# A minibinder for a Streptomyces anti-sigma factor antagonist

An exposed cysteine marks the binding site on this Streptomyces anti-sigma factor antagonist. Leucines and alanines form a nonpolar patch beside it, bordered by arginines and acidic loop residues. All structures and outcomes here are computed, not measured.

Target sequence: MTPPANPHARTRSSGRFTVVEVTGEIDLATADLLAEHLDAASRRETPDVLVDLRRVEFFDCSGLRALCRAEERARRGGGRLRLVVEGRAVRRLLVAARLTDRFPPLAEIPGEEPEFEE

Starting binder: SEDERERALRILKELIEELKRQGGDPEEVRILRSLFDMFAEDPGAPIETLRRFRAVVREMIAERRREQ

Backbone model:
């Protein structure tokens, strides 16, 4: 069951993927709003979750904690959780946390062609 | 200031070690320690970022204490 969109998270399908789009600032005050969507996405049978962080404005260890818990849940369910990342802030955080092996960042959602010019 | 930054880092390190003593999840403690090292080596990190980091660790400790 997909939770309703909130100011920081919305969930959609993209082919076989469950995509969680993340926006705004993810910190101690807001991480639960993200976690609600991550919990729902990762509890599916054989989940294939993509967390789209390309539009996030701020992301800290509260967000990392939510991601790690959801990734573990997805893996225990026979699936996976991966990240879509643009820009340096989230990448630098992943490197500093030594999580790039666990979360190798994708530049785009697989199967969605980037538009060159609209 | 540099003094304010140094005190904030010292407090943060002590809180991360307290979380470990309270039985915090080992992988979460490892992540926090790695992030602490990054902030300790980055003199340009805003004090607000350290304050936010500290607040997260304080909440994790409080959560542990409520579970005991």
């Amino acid at each position: 069951m997909t939770p309703p969109a909130n100011p920081h998270a919305r969930t959609r399908s993209s082919g076989r993927f469950t995509v969680v789009e993340v926006t705004g600032e993810i910190d101690l005050a807001t991480a639960d709003l993200l976690a609600e969507h991550l919990d729902a996405a990762s509890r599916r049978e054989t989940p294939d979750v993509l967390v789209d962080l390309r539009r996030v404005e701020f992301f800290d260890c509260s967000g990392l904690r939510a991601l790690c818990r959801a990734e573990e849940r997805a893996r225990r369910g026979g699936g996976r959780l991966r990240l879509v990342v643009e820009g340096r802030a989230v990448r630098r955080l992943l490197v500093a946390a030594r999580l790039t092996d666990r979360f190798p960042p994708l530049a785009e959602i697989p199967g969605e062609e980037p538009e060159f010019e609209e | 200031s540099e003094d304010e930054r140094e005190r904030a880092l010292r407090i943060l390190k002590e809180l991360i070690e307290e979380l470990k003593r309270q039985g915090g999840d080992p992988e979460e403690v490892r992540i926090l320690r790695s992030l602490f090292d990054m902030f300790a080596e980055d003199p340009g990190a805003p004090i607000e970022t350290l304050r936010r980091f500290r607040a997260v660790v304080r909440e994790m400790i409080a959560e542990r204490r409520r579970e005991q």

Mutations belong to the 68-residue binder, as do residues not labelled as the target's. Initially, Leu32 on helix 2 and Phe53 and Val56 on helix 3 meet target Cys61, while Ile31, Leu35 and Met38 cover the nonpolar patch. Each candidate is built from the running best and compared with it.

## The arginine rim and neighboring helix faces

E28Q+M38I+M60S in the binder is predicted to weaken binding greatly. Before mutation, Glu28 forms salt bridges with target Arg65 and Arg69, Met38 lies against target Ala96, and Met60 against target Arg65. The candidate cannot be placed reliably, so lost charge and nonpolar bulk are only plausible causes.

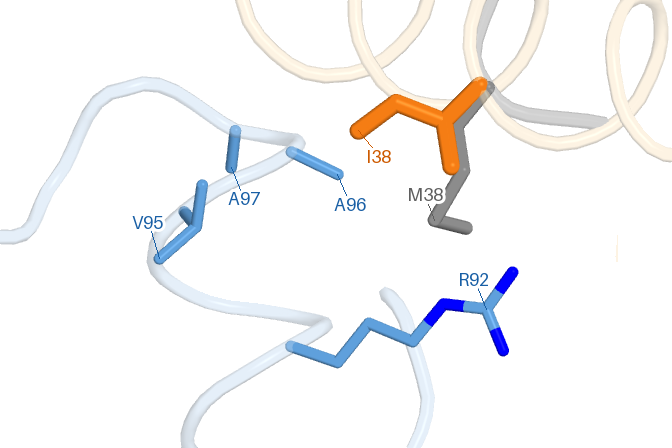
M38I overlaid on the earlier pose near target Arg92 and Ala96, with the old side chain gray, the new orange and target residues blue. Dashes in these pictures mark polar contacts in a single prediction; some don't hold up in repeat predictions, and the text doesn't count them.

E28D+V56A+E59Q is a probable improvement in modelled binding. The shorter Asp28 still pairs with target Arg65 and Arg69, and Gln59 still rests against target Leu28. Ala56 only grazes target Leu28 and Cys61, where valine packs, and Ile31 replaces Ser34 against target Ala97. These contacts do not clearly explain the gain. This candidate becomes the running best.

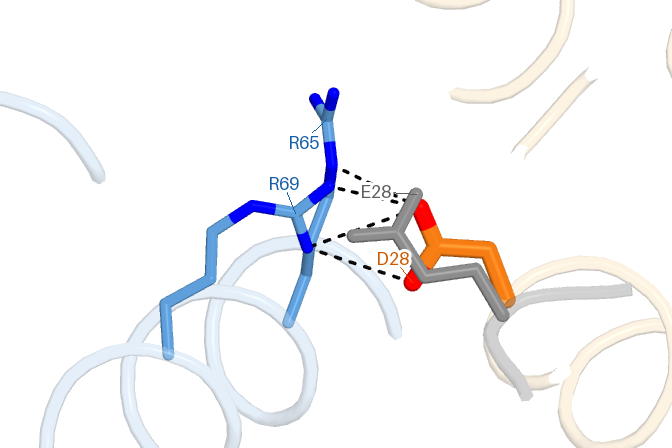
E28D beside target Arg65 and Arg69.

The prediction for E27D+R30Q+S34G is essentially unaltered binding. Gln30 keeps the hydrogen bond to the backbone of target Ala97 while removing a positive charge near target Arg98. Asp27 pairs with target Arg102 but approaches target Glu72, so attraction and repulsion may cancel. Gly34, like serine, makes little contact. None is kept.

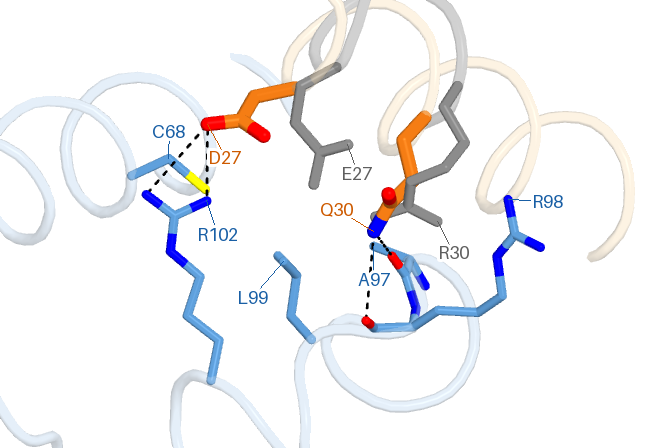
R30Q and E27D near target Ala97, Arg98 and Arg102.

With E27D+D28Y+E63H, predicted binding weakens sharply. Tyr28 hydrogen-bonds to the backbone of target Cys61 but gives up the salt bridges to target Arg65 and Arg69. His63 loses glutamate's bridge to target Arg65, and Asp27 has no stable partner. Stripping acids from this positive rim is a likely cause.

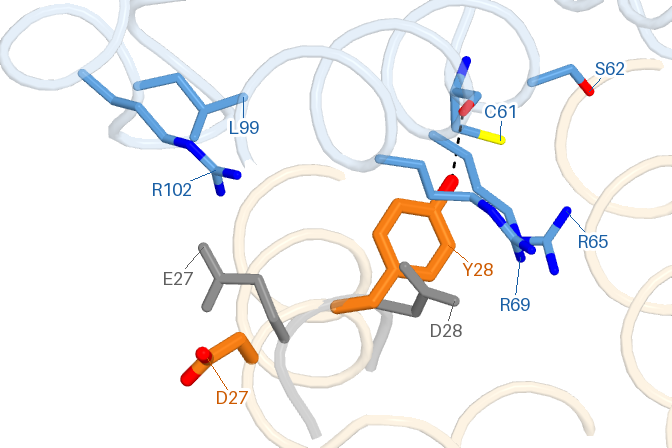
D28Y and E27D with target Cys61, Arg65, Arg69 and Arg102.

Once L32N+R33T+S34G is introduced, binding is expected to stay level with the running best. Asn32 retains only a light touch on target Cys61, position 33 makes no lasting contact either way, and Gly34 skims target Ala96. Added packing of Leu35 against target Leu93 may offset Asp28's lost bridge to target Arg69. The running best stands.

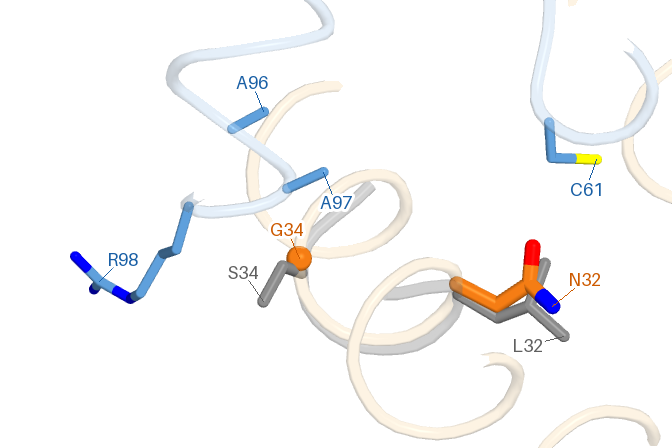
S34G and L32N near target Cys61 and Ala96.

## Helix 3 and the periphery

According to the structural model, D42I+M60L+E63R greatly decreases binding. It removes the acids that pair with target Arg92 and Arg65, and replaces the methionine lying along the latter. Arg63 could also repel target Arg65, though no dependable bound structure emerges to show this.

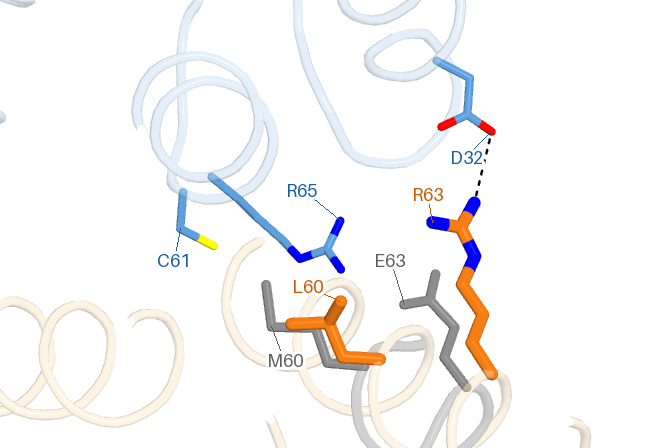
E63R and M60L with target Asp32, Cys61 and Arg65.

S34G+F53M+M60F in the binder is predicted to strengthen binding. Met53 keeps the contact with target Cys61, and Phe60 that with target Arg65, whose flat charged group can suit an aromatic ring. Gly34 stays marginal. Leu35 gains packing against target Leu64 and Leu93, and Arg52 against target Asp27, although Asp28 loses its bridge to target Arg65. A closer overall fit may be responsible, but no mutation can be credited alone. All three enter the running best.

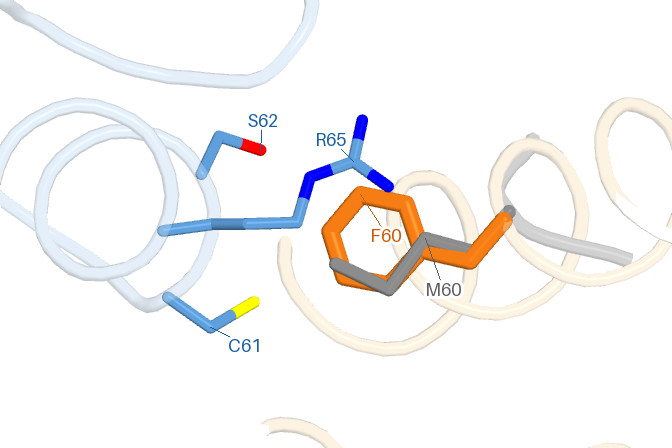
M60F beside target Cys61, Ser62 and Arg65.

L32N+R58Q+R64A is a probable wash for computed binding. Asn32 lies against target Cys61 as leucine does, and positions 58 and 64 have no steady partner before or after. Met53 loses target Cys61, while Asp28 regains its bridge to target Arg65. Position 32 again seems to tolerate asparagine, but nothing is carried forward.

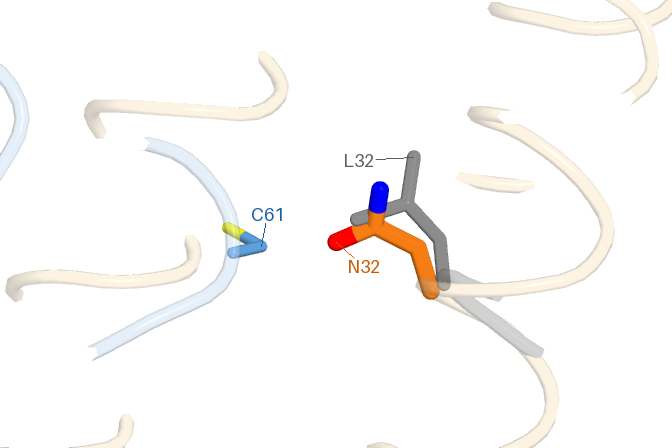
L32N next to target Cys61.

For L12I+E27D+E48S, the model returns roughly unaltered binding. Positions 12 and 48 remain off the interface. Asp27 loses glutamate's salt bridge to target Arg102, and Arg30 its hydrogen bond to target Ala97, suggesting that these edge contacts are dispensable. The running best is unchanged.

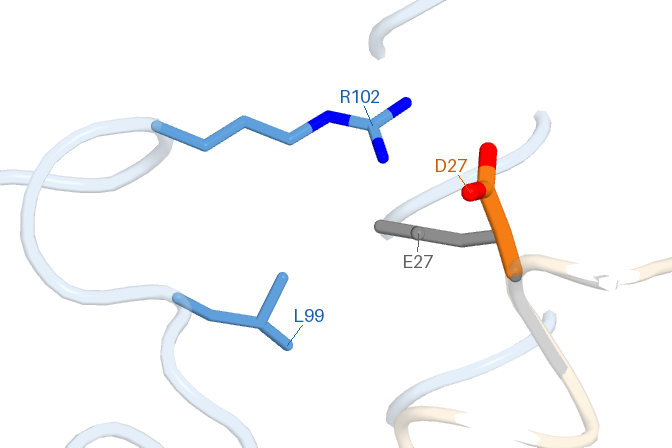
E27D near target Leu99 and Arg102.

## The nonpolar patch and the cysteine

With E27M+L35Y+M38Q, modelled binding weakens severely. Tyr35 hydrogen-bonds to the backbone of target Phe59 and touches target Asp60, but loses leucine's contact with target Leu64. Gln38 only brushes target Arg92 and Ala96, which methionine covers, and Met27 trades the bridge to target Arg102 for contact with target Cys68. Polar groups may suit the patch poorly.

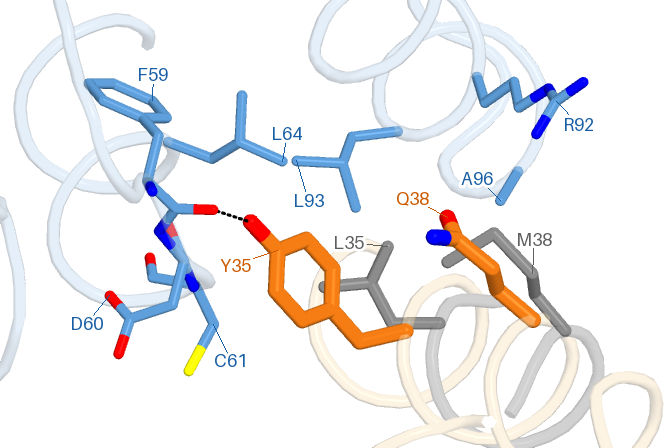
L35Y and M38Q with target Phe59, Leu64, Arg92 and Ala96.

Once L35I+T49N+A56V is introduced, binding is expected to decrease relative to the running best. Ile35 keeps target Leu93 but loses target Cys61 and Leu64, perhaps because it branches closer to the backbone. Asn49 loosens threonine's contact with target Phe58, and Arg52 loses target Asp27. Val56 packs more fully than alanine against target Leu28, Cys61 and Ser62, apparently without compensating.

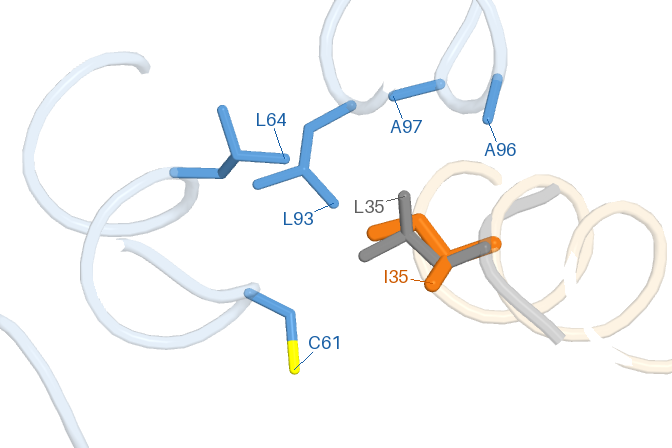
L35I among target Cys61, Leu64 and Leu93.

According to the model, L32V+G34A+A56H decreases binding by a wide margin. In the running best, Leu32 meets target Cys61, Gly34 skims target Ala96, and Ala56 sits lightly by target Leu28, Cys61 and Ser62. Larger residues at 34 and 56 might crowd these surfaces, but the candidate's placement is too uncertain to tell.

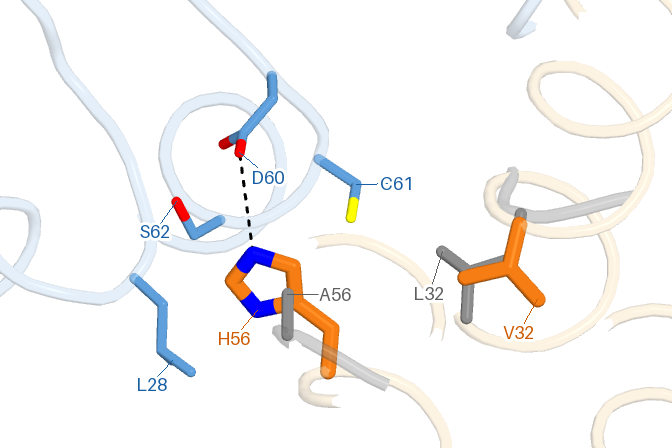
A56H and L32V near target Leu28, Cys61 and Ser62.

L35F+M38D+F39V in the binder is predicted to weaken binding greatly. Like tyrosine, Phe35 contacts target Asp60 instead of target Leu64, suggesting that a ring fits poorly. Asp38 forms a salt bridge with target Arg92 but puts charge against target Ala96. Val39 loses phenylalanine's faint contact with target Leu93.

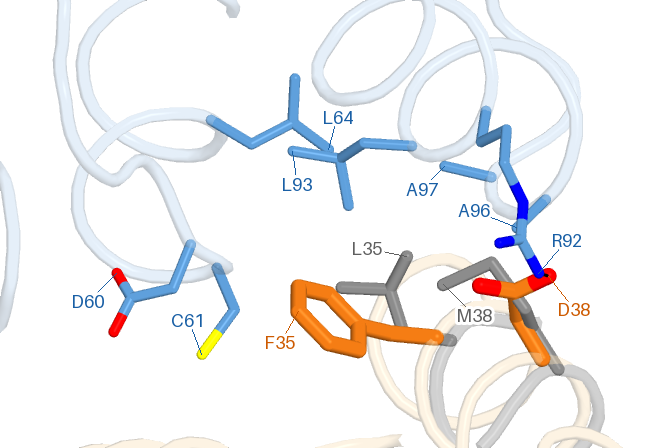
L35F and M38D with target Asp60, Leu64, Arg92 and Ala96.

L32A+L35I+M53Q is a probable major impairment of computed binding. Ala32 no longer reaches target Cys61, and Gln53 replaces packing against that cysteine with a hydrogen bond to its backbone. Ile35 touches target Cys61 and Leu93 but again misses target Leu64. Thinner nonpolar cover may explain the loss.

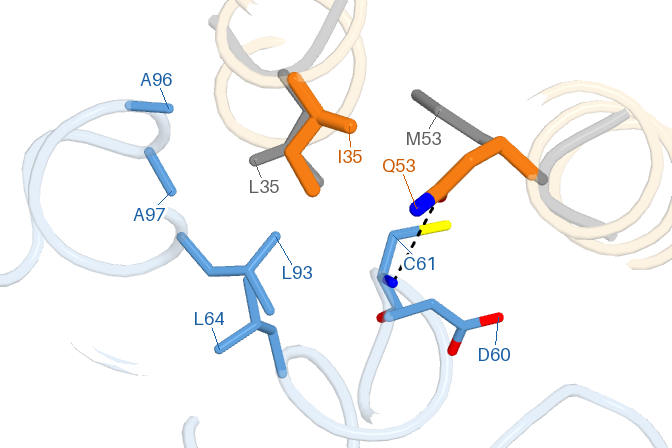
L35I and M53Q around target Cys61, Leu64 and Leu93.

The prediction for R30A+L35M+R52F is heavily impaired binding. Ala30 loses the hydrogen bond to target Ala97, and Met35 holds only target Cys61. Phe52 finds no stable partner, whereas arginine bridges target Glu25 and Asp27 and lies against target Phe58. Losses at both the patch and the acidic loop probably contribute.

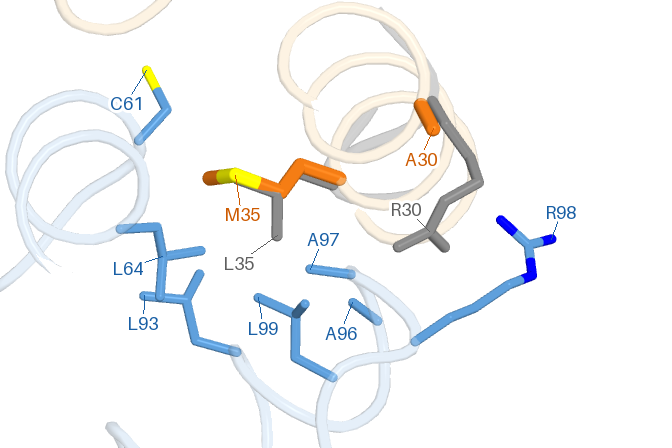
L35M and R30A with target Cys61, Leu64, Leu93 and Ala97.

With G34L+M38V+E63W, predicted binding weakens drastically. Leu34 adds bulk near target Ala96, Val38 shortens the side chain covering target Arg92 and Ala96, and Trp63 removes the acid paired with target Arg65. Any of these could matter, but the model offers no trustworthy complex to distinguish them.

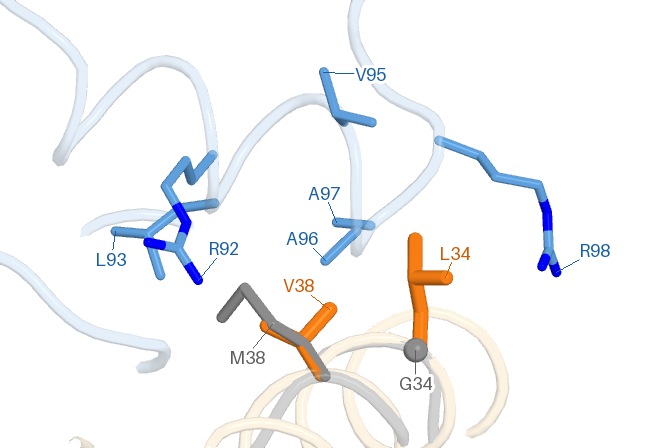
M38V and G34L overlaid on the earlier pose near target Arg92, Ala96 and Ala97.

## The whole interface

The best design overall carries E28D+V56A+E59Q and S34G+F53M+M60F. It is predicted to bind better than the start, with a confidently modelled interface.

Final binder: SEDERERALRILKELIEELKRQGGDPEDVRILRGLFDMFAEDPGAPIETLRRMRAAVRQFIAERRREQ

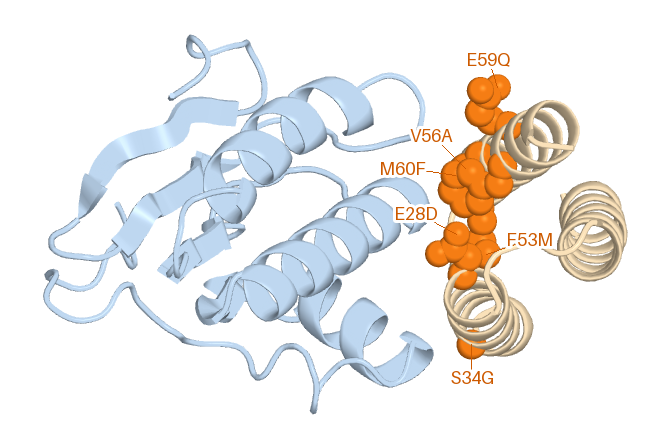
The final complex, with the target pale blue, the binder pale orange and side chains that differ from the start as orange spheres.

The predictions favor a nonpolar center, with Leu35 spanning target Cys61, Leu64 and Leu93. Every replacement tried there loses target Leu64 and fares worse, though always alongside other mutations. Ile31 and Met38 extend the nonpolar cover, Leu32 and Met53 flank target Cys61, and Phe60 lies along target Arg65. Small residues at 34 and 56 fit this arrangement.

Around that center, the predictions favor complementary charge: acids at 28 and 63 for target Arg69 and Arg65, an acid at 42 for target Arg92, and arginine at 52 for target Glu25 and Asp27. Positions 27, 30 and 32 tolerate some change. The disfavored candidates suggest avoiding rings or early branching at 35, replacement of Met38, bulk at 34 or 56, and loss of the acids at 28, 42 and 63. New backbone hydrogen bonds do not rescue the candidates that give up central packing or those salt bridges.